Target, a Knr4/Smi1-like domain-containing protein from Actinomycetes: MFDAVVRRIAVGGYIDEVPASRLAPLRPAPPAAVAEAEELAGRSLPSLLRQLYLEVGNGGFGPGYGLLGLRDGHRTGGLDALTGLKGGVLTLCDWGCGISSELNLADGQIWGYDPNPAPDGVSCTFPQHMTIVDWFSKWVEGTLYQPWLVQDPTTGEWRGATDTEYAEMIEEAFGPSGPED

Starting design, a 72-residue minibinder: PNLRIIHFMLMEIIKEYDLDDEELDIVEEAIELIDAAAGSGDEDEIRSLFEEALDLAEGEPSLAPVARYMER

A model of the two together, with the target as the first chain:
Amino acid sequence: MFDAVVRRIAVGGYIDEVPASRLAPLRPAPPAAVAEAEELAGRSLPSLLRQLYLEVGNGGFGPGYGLLGLRDGHRTGGLDALTGLKGGVLTLCDWGCGISSELNLADGQIWGYDPNPAPDGVSCTFPQHMTIVDWFSKWVEGTLYQPWLVQDPTTGEWRGATDTEYAEMIEEAFGPSGPED
Amino acid sequence: PNLRIIHFMLMEIIKEYDLDDEELDIVEEAIELIDAAAGSGDEDEIRSLFEEALDLAEGEPSLAPVARYMER
Repeated sequence: MFDAVVRRIAVGGYIDEVPASRLAPLRPAPPAAVAEAEELAGRSLPSLLRQLYLEVGNGGFGPGYGLLGLRDGHRTGGLDALTGLKGGVLTLCDWGCGISSELNLADGQIWGYDPNPAPDGVSCTFPQHMTIVDWFSKWVEGTLYQPWLVQDPTTGEWRGATDTEYAEMIEEAFGPSGPED
Repeated sequence: PNLRIIHFMLMEIIKEYDLDDEELDIVEEAIELIDAAAGSGDEDEIRSLFEEALDLAEGEPSLAPVARYMER
């Protein structure tokens, strides 16, 4: 997977939400920044993520507005990867509208955070049922979508949208003409 | 209109069109207004930010699909 991510970056336009003309050069994280993050978390980062930080960039590539960096790394708005680390959560990226992806370091699972549709008393955080390897694999292949919170139309349960639901919501918004303009 | 869908549409315009620096600045200003509305807890502030974003979208030809969605 590491080599696939590097090949995807070499194509260019390696941050989904940033035009290629506005991309900053990638600078790998110093080993001290990774050591600090692992000390705050009380555990090692997943091997793929650790390798990407050390060898490719201290964030600044990948899904959404780009993988968030460790100390002195890539930031989007007020978000960084470090804020939740003492609680065992690494914030992976910003998607805009307060939407973010998170990594639970205890079990290696990806969670979505979407506050937009949630009524009072409903959790804005929901499981996405993928690992960091799955997350990067989907990004490389162009099949990784934003973690949108939806209400199940049958059960009323609040959960992450399926890929089909996500695509249908987009198609409806653009109407009969679609996005081809 | 759903703010996260408006944000998505603005980003699709950036990806699909070869915008010049002035056009990019307008689209990015619209994105900032939508992000601020999504983070606001004040209904009057949300409405004001939404209407300001709509004014930008109506003033820029490449944002016409966004303006149509926002007017629904």

The target site combined a hydrophobic surface (I99, W148, I170, A173 and F174) with a patch around Y65 and C97 and the charged loop residues E17, R22 and D114. The binder met it mainly through helices 1 and 2. All structures and outcomes were computed, not measured. Each trial changed the best design so far, the incumbent, and was judged against it.

## Trial 1: M9->I

Binder M9, in helix 1, rested against target F174. M9->I yielded a looser predicted binder and was discarded. Isoleucine still reached F174, so its branched shape may have fitted the ring less well than flexible methionine.

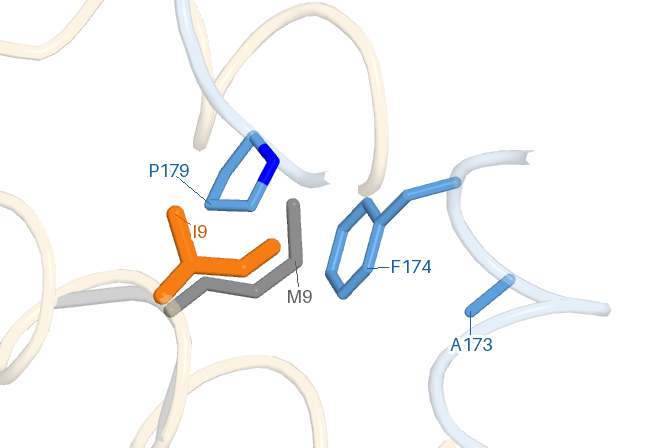
M9->I near target A173, F174 and P179, with the old side chain gray, the new one orange and target residues blue. Throughout, dashed lines are the polar contacts of just the one model drawn; the description keeps to bonds found in a majority of the models.

## Trial 2: F8->V and Y69->W

Binder F8, in helix 1, touched target Y166, I170 and F174, while Y69, in helix 4, touched target A173. The computed binding call for F8->V with Y69->W was a loss. Valine kept only I170, and tryptophan shifted to target F174 and P179. Binder R72 also lost a backbone hydrogen bond to target E172. Either change could have been responsible.

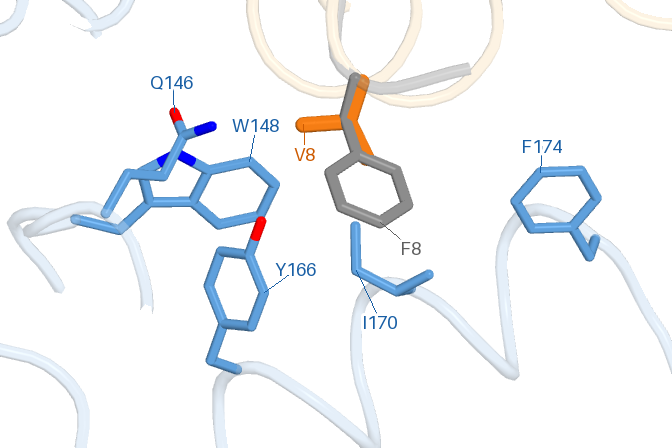
F8->V among target Q146, W148, Y166, I170 and F174.

## Trial 3: R4->F and M11->R

Two changes were made in helix 1: R4->F and M11->R. R4 had lain against target I99, P117 and W148, with a salt bridge to D114 and a hydrogen bond to the L149 backbone; M11 had touched target E17. The predicted outcome was a steep decline. Phenylalanine retained some packing but neither polar bond, which probably outweighed the new salt bridge from binder R11 to target E17.

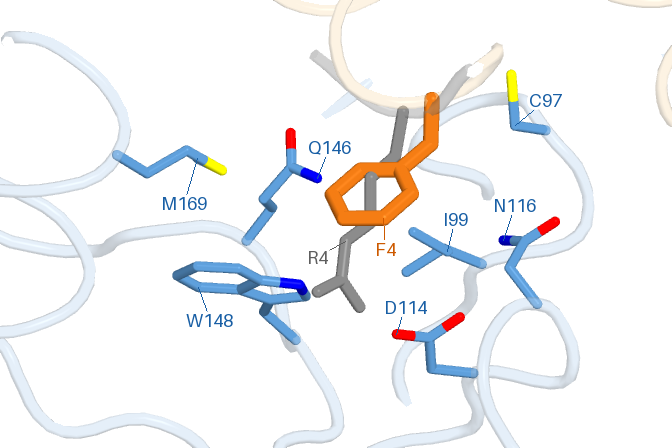
R4->F near target C97, I99, D114 and W148.

## Trial 4: N2->F and D21->N

Binder loop residue N2 grazed target M169, and D21, in helix 2, had no lasting contact. After N2->F and D21->N, the binder lost predicted affinity. Neither replacement engaged the target firmly. The cost may have been indirect, since binder K15 lost its salt bridge to target E17 and binder L24 parted from target R22.

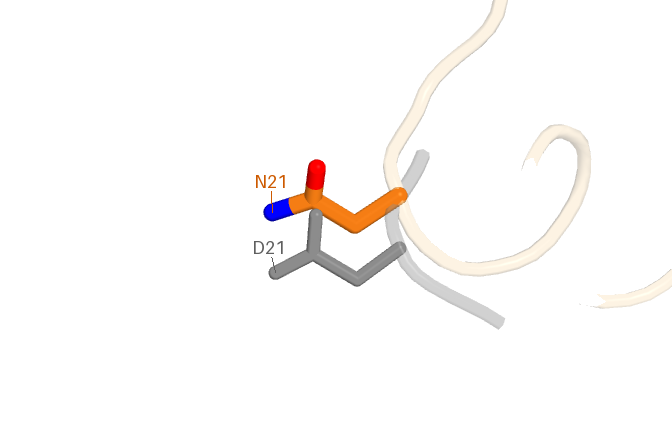
D21->N, with no target residue near enough to draw.

## Trial 5: Y17->L and R72->V

In the binder's loops, Y17 brushed target D181 and R72 hydrogen-bonded to the target backbone at E172 and A173. Following Y17->L and R72->V, the modelled complex showed impaired binding. Neither new residue held a contact. Valine's side chain cannot donate hydrogen bonds, which plausibly contributed.

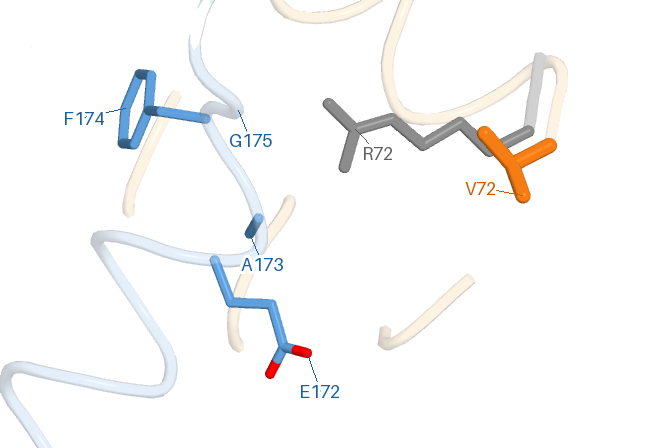
R72->V beside target E172, A173, F174 and G175.

## Trial 6: H7->Q

Binder H7, in helix 1, sat against target Y65, G96 and C97 and hydrogen-bonded to the tyrosine. H7->Q yielded a binder predicted to be looser. Glutamine kept G96 and C97 but lost Y65, suggesting that the histidine ring supplied both packing and bonding geometry that a flexible amide could not.

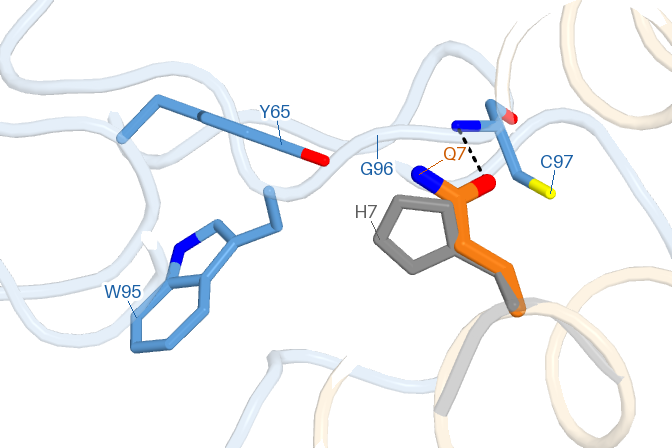
H7->Q with target Y65, W95, G96 and C97.

## Trial 7: M11->Y and D35->W

Binder M11 touched target E17, and D35, in helix 2, hydrogen-bonded to the backbone of target C97. The computed call for M11->Y with D35->W was a large loss. Tyrosine added a hydrogen bond to target Y65, while tryptophan traded the backbone bond for packing against target Y65, D94 and G96. Binder K15 lost its salt bridge. Two bulky rings may have crowded this polar region.

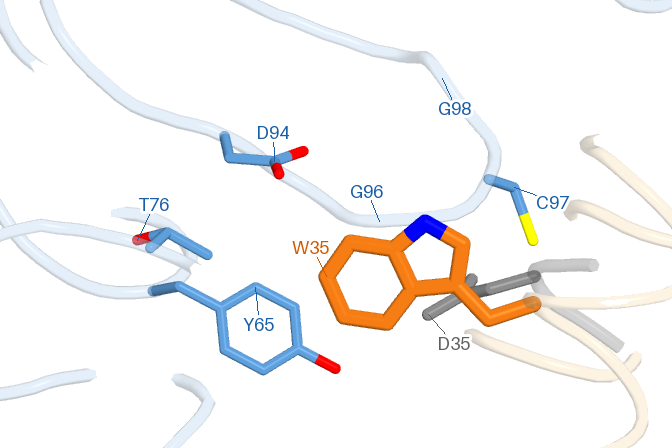
D35->W near target Y65, D94, G96 and C97.

## Trial 8: L24->F

The change L24->F was made in helix 2, where leucine met target P19 and R22. Predicted binding was about the same, and the starting design remained the incumbent. Phenylalanine kept both neighbours, while R22 exchanged salt bridges with binder D25 and E28 for one with binder D21, suggesting an adaptable patch.

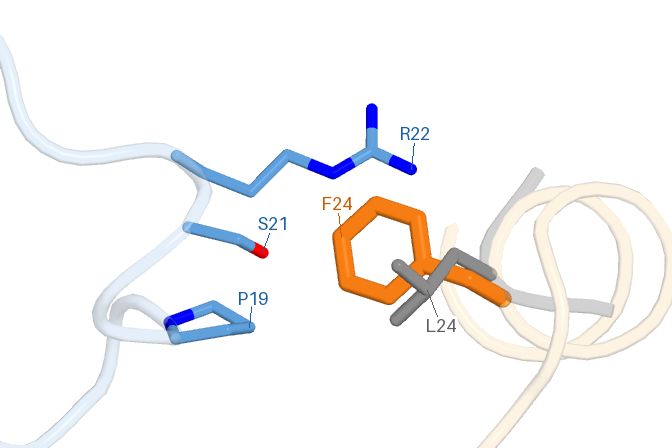
L24->F beside target P19, S21 and R22.

## Trial 9: M11->V

Binder M11, which lay against target E17, was now changed alone. After M11->V, the binder gained predicted affinity and became the incumbent. Valine still touched E17, and binder K15 lost its salt bridge, so the contacts did not explain the gain. A compact side chain may have sacrificed less freedom on binding.

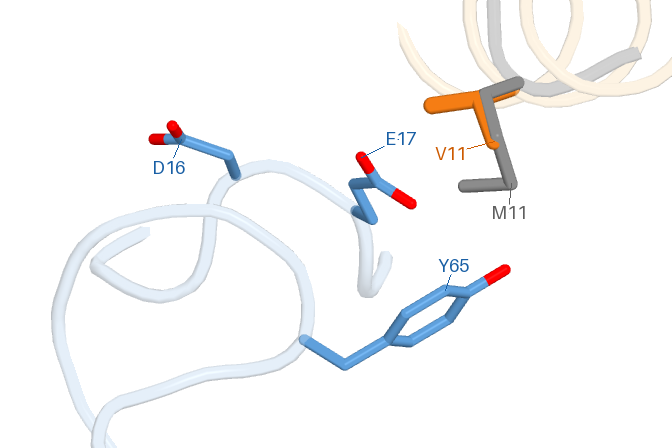
M11->V with target D16, E17 and Y65.

## Trial 10: H7->K and E16->K

In helix 1, binder H7 engaged target Y65, G96 and C97, whereas binder E16 only skimmed target P179. Following H7->K and E16->K, the complex showed impaired predicted binding. K7 formed a salt bridge with target E17 and bonded to the target's W95 backbone, but these apparently did not make up for the lost hydrogen bond to Y65 and contact with G96.

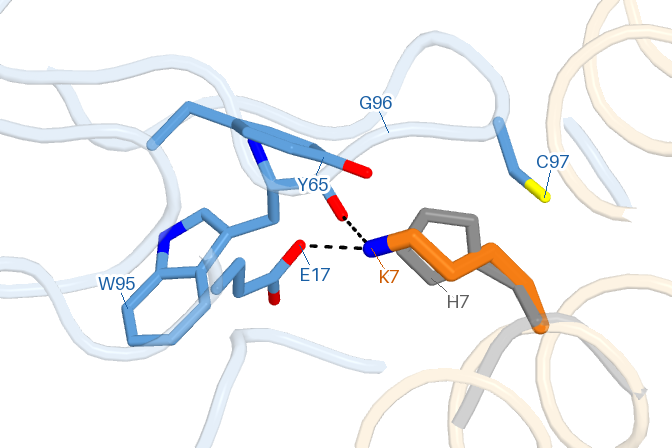
H7->K among target E17, Y65, W95, G96 and C97.

## Trial 11: V11->Q and A30->V

Binder V11 touched target E17; A30, in helix 2, had no stable target partner. V11->Q with A30->V yielded predicted binding comparable to the incumbent's, and neither was kept. V30 stayed out of contact, while glutamine hydrogen-bonded to target Y65 and the E17 backbone. Binder K15 regained its salt bridge, but binder R72 lost its bond to target E172. That loss and the cost of dehydrating polar groups may have offset the gains.

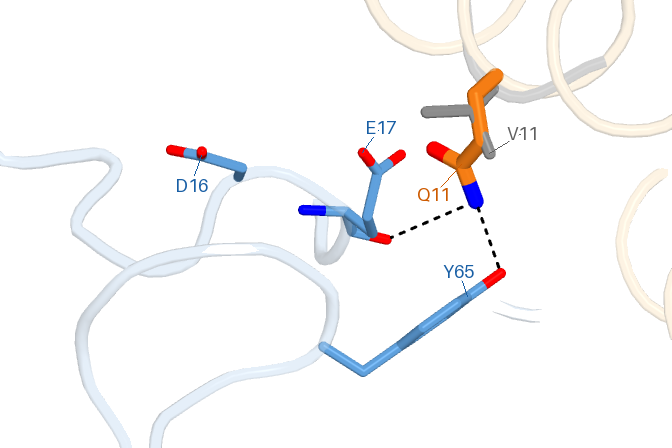
V11->Q near target D16, E17 and Y65.

## Trial 12: F8->V and V11->H

In the incumbent, F8 touched target I170 and F174, and V11 touched target E17. The computed binding call for F8->V with V11->H was a gain, and both were carried forward. V8 nestled against target W148 and I170, while H11 both contacted and hydrogen-bonded to target E17 and Y65. Binder M9 and E12 reached target A173 and F174, respectively, and binder K15 recovered its salt bridge.

A small polar ring plausibly suited the space between an acid and a tyrosine. Neither change was isolated, however, and F8->V had accompanied a loss in trial 2, so its value may have depended on context.

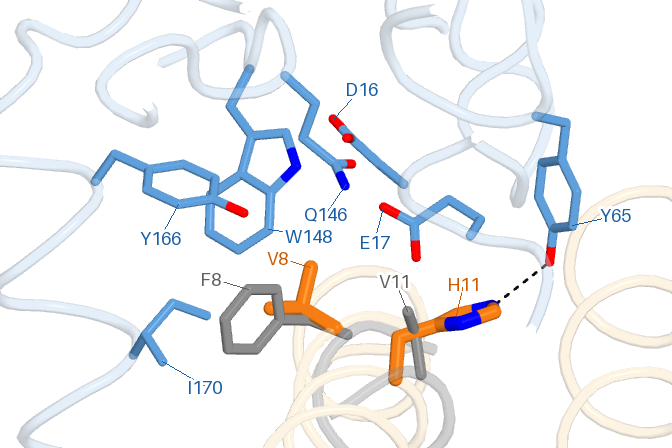
F8->V and V11->H with target E17, Y65, W148 and I170.

## Trial 13: R4->E and E28->W

The changes R4->E and E28->W were made to the binder. R4 had bonded to target D114 and L149, and E28, in helix 2, had formed a salt bridge with target R22. The predicted outcome was a sharp decline. E4 hydrogen-bonded to target N116 but placed negative charge beside D114, and W28 lay against target P19, R22 and Y65. Repulsion and two lost salt bridges were the likely causes.

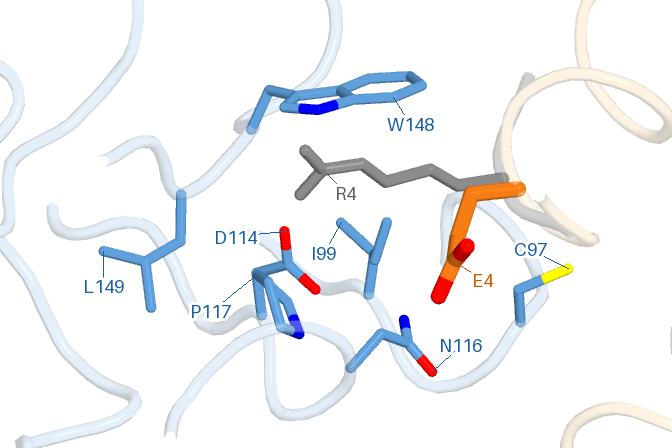
R4->E among target D114, N116, W148 and L149.

## Trial 14: M9->L and H11->Y

Binder M9 touched target A173 and F174, and binder H11 linked target E17 and Y65. After M9->L and H11->Y, predicted affinity fell far below the incumbent's. Leucine kept both partners, but tyrosine left Y65 and bonded to the backbone of target D16. Binder H7 parted from target G96, and binder K15 lost its salt bridge. Tyrosine was probably too long here, although leucine may have shared the blame.

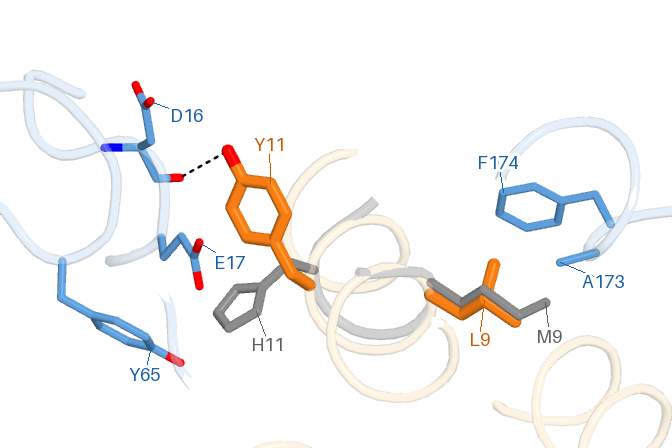
H11->Y and M9->L with target D16, E17, Y65, A173 and F174.

## Trial 15: E16->K

Binder E16 had no persistent target contact in the incumbent. Following E16->K, the modelled complex showed essentially unchanged binding, and the change was dropped. Lysine merely grazed target E180. This pointed to H7->K as the likelier cause of the loss in trial 10.

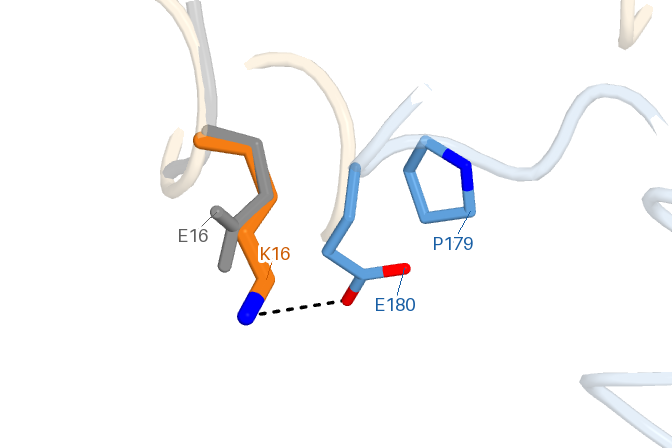
E16->K near target P179 and E180.

## The resulting design

The best design carried F8->V and M11->H and was predicted to bind far better than the start.

Final sequence: PNLRIIHVMLHEIIKEYDLDDEELDIVEEAIELIDAAAGSGDEDEIRSLFEEALDLAEGEPSLAPVARYMER

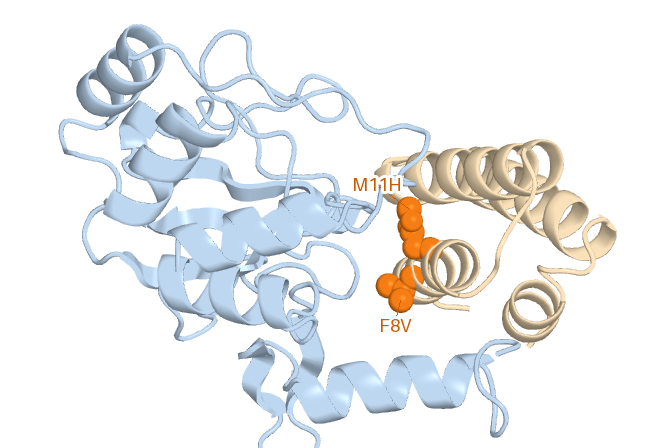
The final complex, with the target pale blue, the binder pale orange and side chains differing from the start as orange spheres.

The predictions favored an interface carried by binder helix 1. They preferred arginine at 4, paired with target D114 and the L149 backbone, and histidines at 7 and 11, both bonded to target Y65. Alongside H11, valine at 8 and methionine at 9 suited the target's hydrophobic surface around W148, I170 and F174. Paired changes also suggested keeping binder D35 and R72 for their bonds to the target backbone, while binder positions 16 and 24 tolerated the replacements tried.

The predictions disfavored glutamine or lysine at 7 and isoleucine at 9. The largest losses came in designs with an acidic or aromatic residue at 4 or tyrosine at 11, though each had a second change. Overall, well-placed polar groups and a close fit appeared to serve this target better than added aromatic bulk.